Fitting a minibinder to an archaeal Nudix hydrolase domain

This site on a Nudix hydrolase domain-containing protein from Euryarchaeota poses a mixed chemical problem. Aromatic and aliphatic side chains lie among basic and acidic ones, so a binder must cover greasy surface while accommodating the charges around it. The structures and outcomes described here are model predictions, untested by experiment.

Target: MESYNKRIPEDRYTEFLKCMPQVSVELFLVDDGKVLLAKRVNKPLRGEWFWPGGRLYRGEKLEEAVHRIAREELSIEVKIEEQLGVYSHFWNESPFENVESVHTVNIVYRVRPVEDVKNINLDDQHEDYKFISEIEPGLHKYVKRYMNDSGIFD

Starting binder: MLKFKSKEEQKKYLAEELADAQFSVNMLAKGKLFWGGGISPYRIMQLYEPESDEPSTMKKAQKIFKEYKKEFKKDPENFNFEKFLKKEVKK

This is the structural model for those sequences.
Amino acid sequence: MESYNKRIPEDRYTEFLKCMPQVSVELFLVDDGKVLLAKRVNKPLRGEWFWPGGRLYRGEKLEEAVHRIAREELSIEVKIEEQLGVYSHFWNESPFENVESVHTVNIVYRVRPVEDVKNINLDDQHEDYKFISEIEPGLHKYVKRYMNDSGIFD
Amino acid sequence: MLKFKSKEEQKKYLAEELADAQFSVNMLAKGKLFWGGGISPYRIMQLYEPESDEPSTMKKAQKIFKEYKKEFKKDPENFNFEKFLKKEVKK
Repeated sequence: MESYNKRIPEDRYTEFLKCMPQVSVELFLVDDGKVLLAKRVNKPLRGEWFWPGGRLYRGEKLEEAVHRIAREELSIEVKIEEQLGVYSHFWNESPFENVESVHTVNIVYRVRPVEDVKNINLDDQHEDYKFISEIEPGLHKYVKRYMNDSGIFD
Repeated sequence: MLKFKSKEEQKKYLAEELADAQFSVNMLAKGKLFWGGGISPYRIMQLYEPESDEPSTMKKAQKIFKEYKKEFKKDPENFNFEKFLKKEVKK
């Protein structure tokens, strides 16, 4: 089933998105007390700062997905410190014309880099990244909520 | 880094990864890449030297990724990832 995990035909994938919540894994990456955000190039939140994350593949363990995402989206190795929580996100947009809304169930992991963060090289889904040391007022509500829940800046 | 038991196993792995990469490129060109599956220096490294852990392999992958971004922007809808990669690896 590995080919279906990565190359889902658009018709099948959009029908799934209409019927089922998608499980995603997200990286709350902390280095020197600062949190990594990356600027998205695709919907939802095109042009907005968010943490790296991606779809959990069928047959993939949660921790395998954390390491895969770190390698694929950031080009670095990380160590998992904890699972921060499981959250629903409700999006009133998608990149597909026939999918007006998406429900994701997001499993968020606090991770730390095990190498110099200067080694970060983003994938083509992200155009820039930054490390923040405080909750900035213009950030999306989901980003703000999880930073508050984590206590990272207390 | 991966270890293959045979050349046949390696060929199967590379064929699937190339198909996955072309799928990623096609979806990105349409603005439909959604929560993962983007092209990255790491994925490029896995395609040409999957068994290497040398820092120079990643540096070469980073250079190839920069060229990928330039060439992809020129004609996203007709970009052929395998042809591009073969050209870049020969350099």

The 91-residue binder lays its first helix against the target's K6 and R7. A loop carrying binder F34 and W35 crosses the hydrophobic surface, and the next two helices reach target E72 and D124. Each trial swaps binder residues in the baseline, the best design so far, and is compared with it.

Trial 1, D20N, gives a predicted gain and becomes the baseline. In the first helix, D20 forms a salt bridge with target R7 and touches K6. N20 hydrogen bonds to R7 and still touches K6. A neutral amide thus appears sufficient here, although the contacts do not explain why it beats a charge pair.

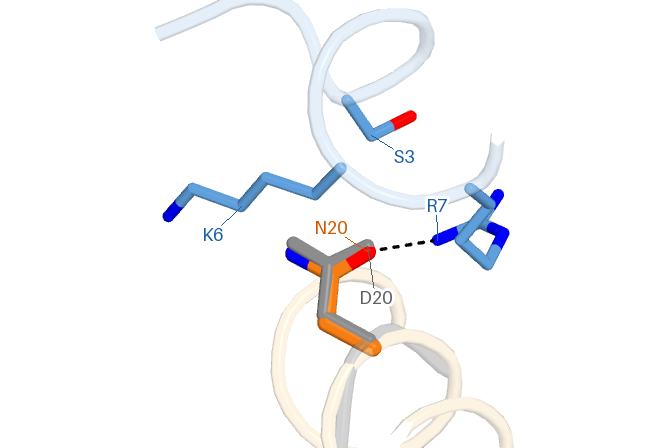
D20N near target S3, K6 and R7, with the old side chain gray, the new one orange and target residues blue. Each close-up shows one of several predicted models, with close polar atoms joined by dashes; the text follows the consensus of the predictions, so the two can differ.

Trial 2 combines G31I, W35R and Y42D for a large predicted loss, with no reliable binding pose. Binder G31 only grazes target P95, but W35 lies against target R40, P44, G54, W91 and T104, and binder Y42 against target R71 and E72. The new arginine and aspartate could each face a like charge, though no single swap can be blamed.

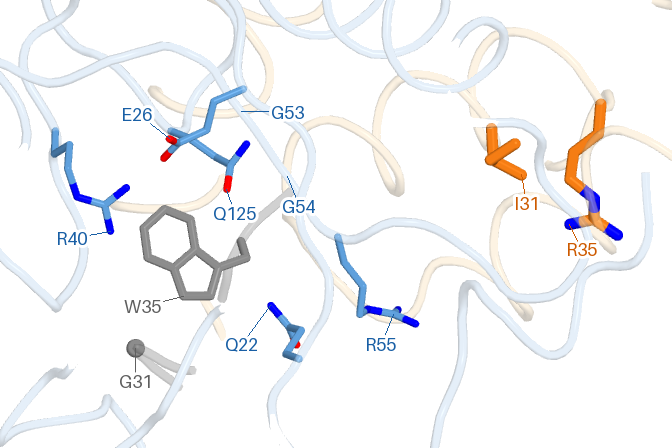
W35R and G31I, overlaid on the earlier pose, near target R40, G54 and R55.

In trial 3, G36N is expected to make a weaker binder. The loop asparagine keeps glycine's backbone hydrogen bond to target Q125 and adds bonds to target R55 and the K6 backbone. However, neighboring binder W35 loses contact with target R40 and W91. The new bonds may come at the cost of seating the tryptophan.

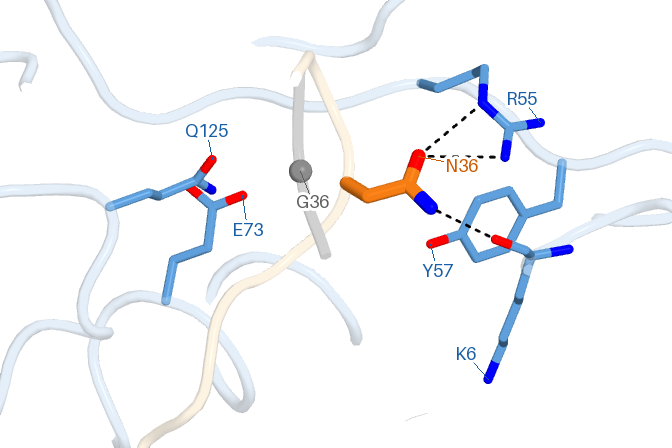
G36N near target K6, R55 and Q125.

Trial 4 brings F23P, L33H and Y42I, and the predicted loss is large. The original side chains rest on target R7, Q125 and the R71/E72 pair, respectively, while the variant cannot be placed with confidence. Proline may disrupt the first helix, but its effect is not separated from the others.

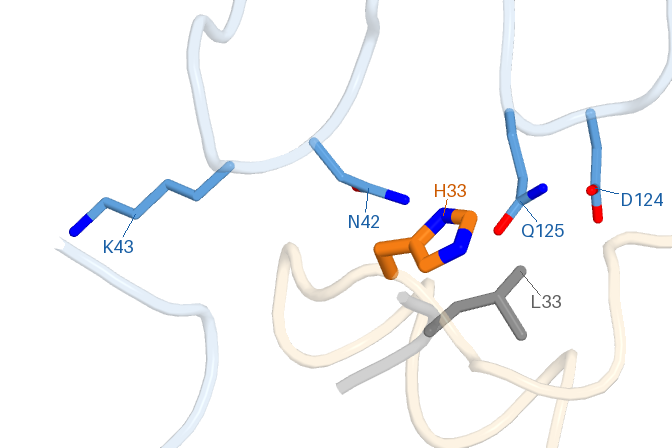
L33H near target N42, K43, D124 and Q125.

With F65K, trial 5 is expected to be a much weaker binder. F65, in the third helix, lies against target D123 and D124. Lysine might seem a natural partner for these acids, yet no dependable pose emerges. The ring may supply a shape, or support for the binder's fold, that a flexible charged chain cannot.

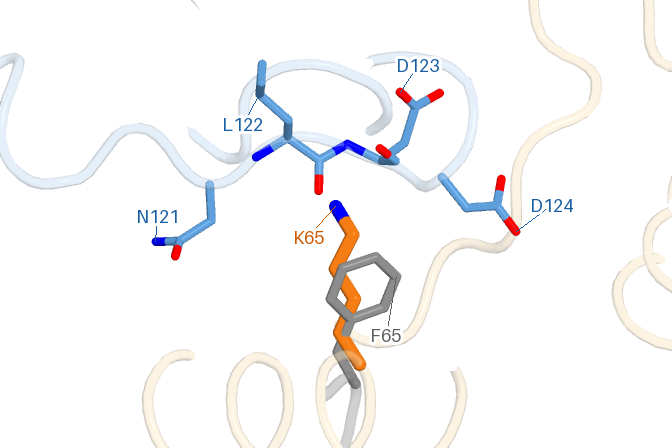
F65K, overlaid on the earlier pose, near target D123 and D124.

Trial 6 joins K32Q, L33M and S40T in the loop, producing a large predicted loss. Q32 still touches target F96 but lacks lysine's salt bridge to E10. M33 retains contact with target Q125, and T40 keeps serine's hydrogen bond to the target E72 backbone. Binder Y42 and F65 lose contact with target E72 and D124, respectively. The missing salt bridge is one plausible cause among several.

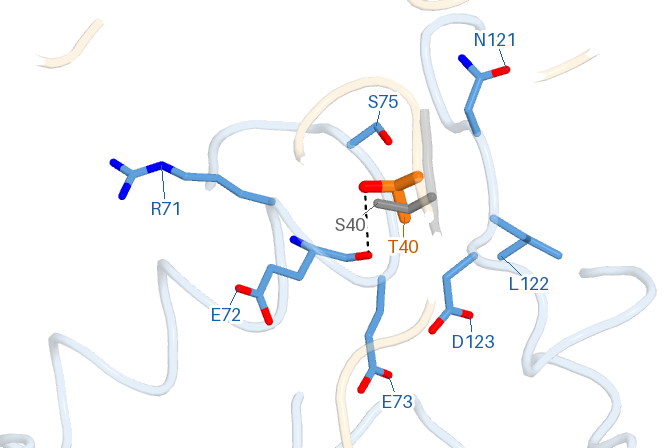
S40T near target E72, E73 and D123.

For trial 7, F34W, G38A and P41L together bring a large predicted loss and no trustworthy pose. Binder F34 nestles among target Y13, L17, P44, P95, F96 and V102, while binder G38 and P41 only brush the target. All three swaps add bulk, so crowding or a changed loop shape is possible.

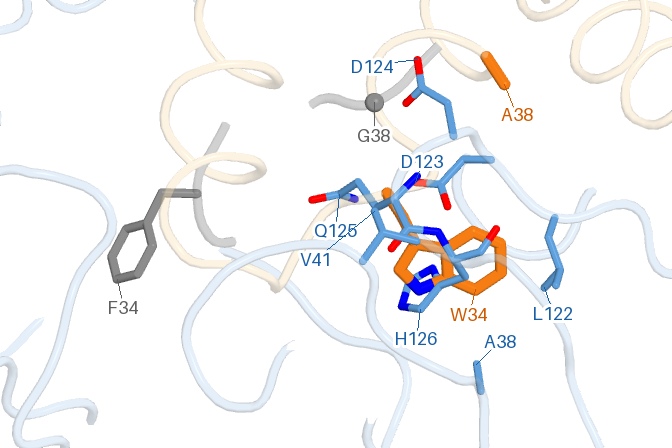
F34W and G38A, overlaid on the earlier pose, near target D123, D124 and Q125.

Trial 8 makes only Y42S, and the result is expected to be a far weaker binder. In the second helix, tyrosine covers target R71 and E72. Serine instead makes hydrogen bonds with the target R71 backbone and S75, while binder R43 loses target E72 and binder F65 loses target D123. Small polar contacts seem a poor substitute for the broad ring.

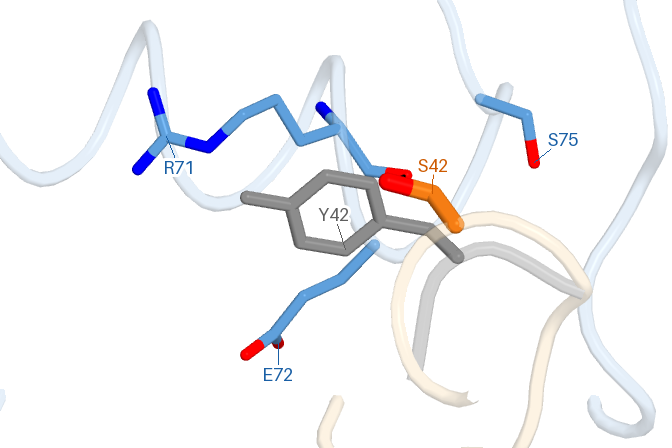
Y42S near target R71, E72 and S75.

Trial 9, G36Y, yields a predicted loss. Tyrosine reaches target K6 but gives up the backbone bond to Q125. Binder W35 loses both its contact with target R40 and its backbone pairing with R55. Asparagine also disturbed W35, suggesting that the loop needs glycine's small size or backbone freedom.

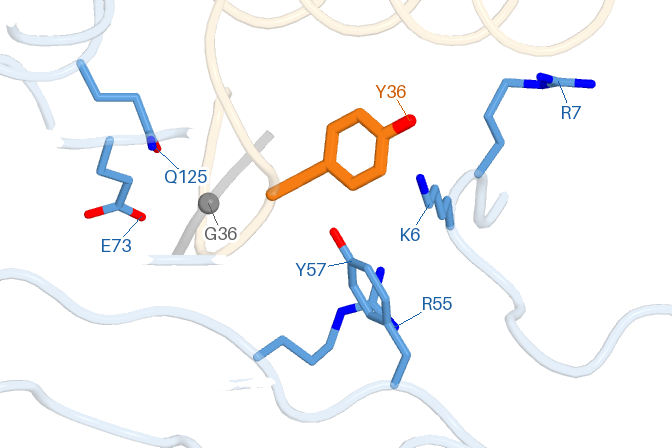
G36Y near target K6, R55 and Q125.

F34M, in trial 10, leaves predicted binding essentially unchanged, and the baseline keeps F34. Methionine holds on to target P95, F96 and V102 while giving up Y13, L17 and P44. A flexible nonpolar chain apparently covers enough of this patch.

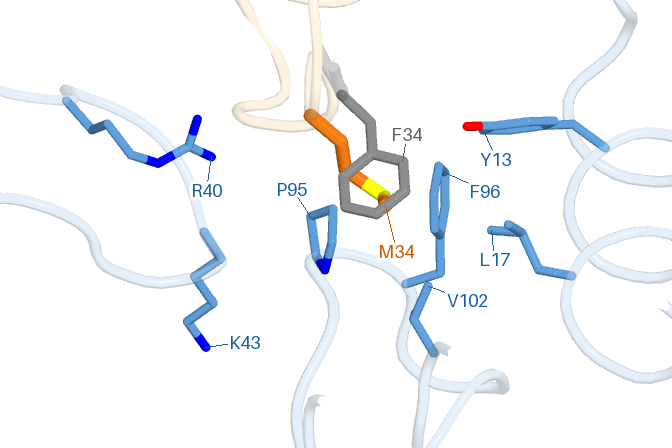
F34M near target Y13, L17, P95, F96 and V102.

Trial 11 introduces L28H, which is expected to make a stronger binder and enters the baseline. Both residues sit in the first helix against target D124. A polar ring may suit that carboxylate better than leucine does, but no new hydrogen bond appears to confirm this.

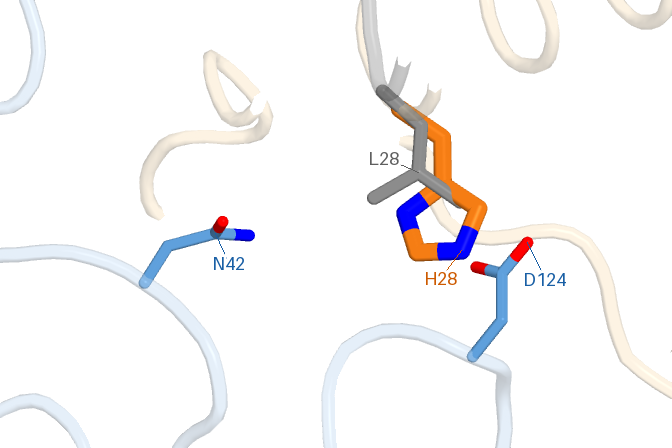
L28H near target N42 and D124.

In trial 12, I39L, E51L and K69H deliver a predicted gain, and all are carried forward. Loop residue L39 keeps isoleucine's backbone pairing with target D124, though another backbone bond to it disappears. Position 51 has no lasting target contact before or after. H69, in the third helix, hydrogen bonds to target D124, where lysine had no steady partner. Binder W35 also gains a backbone bond to target Q125. The histidine bond is an appealing explanation, but the gain belongs to the whole set.

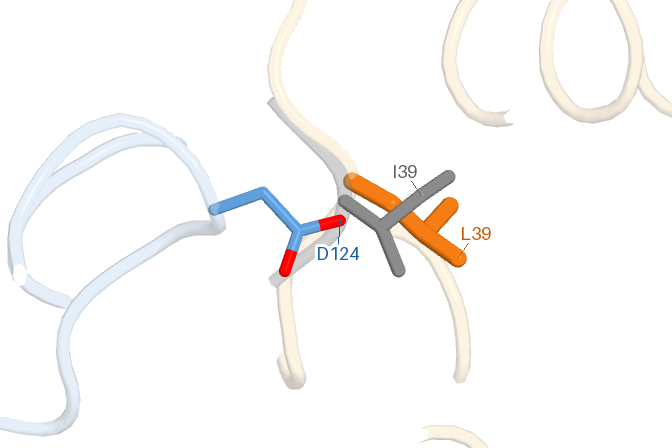
I39L near target D124.

Trial 13 tests N20E, W35Y and E67K, giving a predicted loss. E20 trades the hydrogen bond to target R7 for a salt bridge with K6. Y35 keeps tryptophan's backbone bonds and hydrogen bonds to target W91, but leaves R40 and F50. Neither residue at binder position 67 steadily touches the target. The smaller ring or the restored charge at 20 could be responsible.

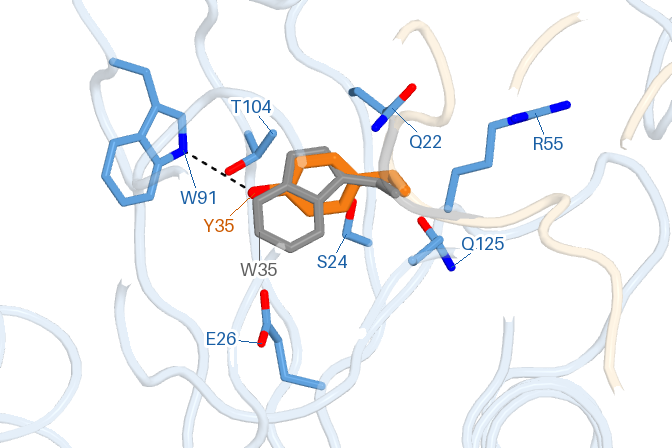
W35Y near target S24, R55, W91 and T104.

With F34Q in trial 14, the design is expected to be a weaker binder. Glutamine hydrogen bonds to the target I8 backbone and retains only Y13 from the hydrophobic patch. Binder W35 shifts off target R40 and F50. Since similarly sized methionine was tolerated, polarity is the likelier problem.

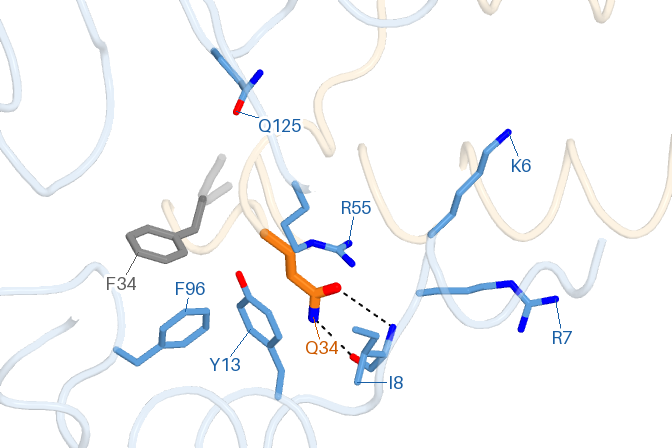
F34Q near target I8, Y13 and F96.

Trial 15, L33A, ends in a predicted loss. Alanine keeps the backbone bond to target N42 but lacks leucine's contacts with D124 and Q125. Binder W35 again leaves target R40 and F50, and binder H69 loses its bond to target D124. Leucine probably helps brace the loop.

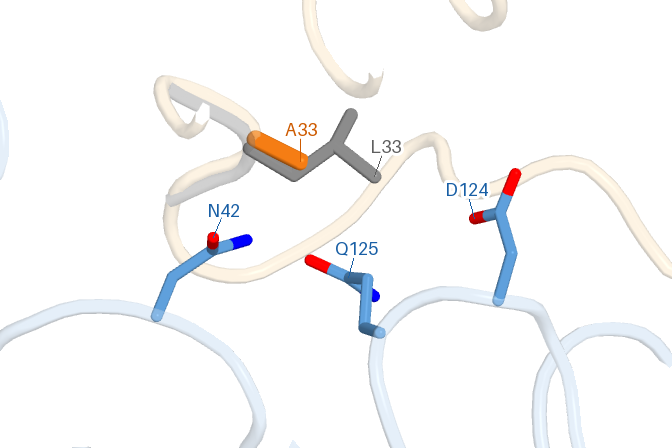
L33A near target N42, D124 and Q125.

The best design is that of trial 12, carrying D20N, L28H, I39L, E51L and K69H. It has a confidently modelled interface and is expected to be a much stronger binder than the start.

Final binder: MLKFKSKEEQKKYLAEELANAQFSVNMHAKGKLFWGGGLSPYRIMQLYEPLSDEPSTMKKAQKIFKEYHKEFKKDPENFNFEKFLKKEVKK

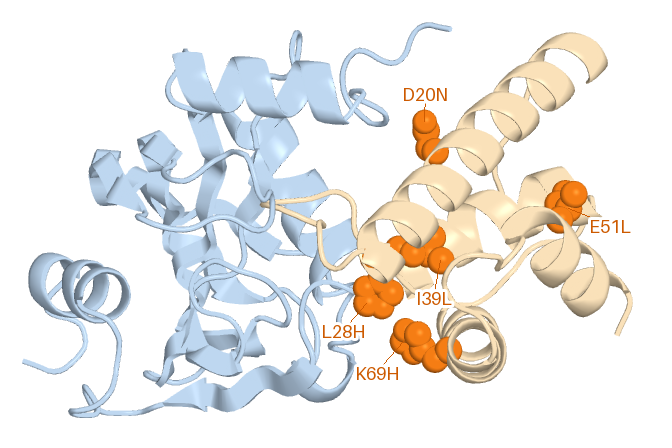
The final complex, with the target pale blue, the binder pale orange and side chains that differ from the start as orange spheres.

The predictions favor a binder whose central loop stays precisely seated. Position 34 needs a nonpolar side chain, phenylalanine or methionine, against target P95, F96 and V102. Tryptophan at binder 35 is best kept against target R40, with its backbone paired to R55, though it was never swapped alone. Leucine at 33 and glycine at 36 appear to hold it there. Binder Y42 and F65 are favored as broad rings against target R71/E72 and D123/D124.

Around this core, the predictions prefer asparagine at binder 20 beside target R7 and histidine at binder 28 beside target D124. Binder H69 and the salt bridge from binder K32 to target E10 are worth keeping on less direct evidence. They disfavor a polar residue at 34, added bulk at 36, trimming 33 or 42, and replacing the ring at 65 with lysine merely because acids lie nearby.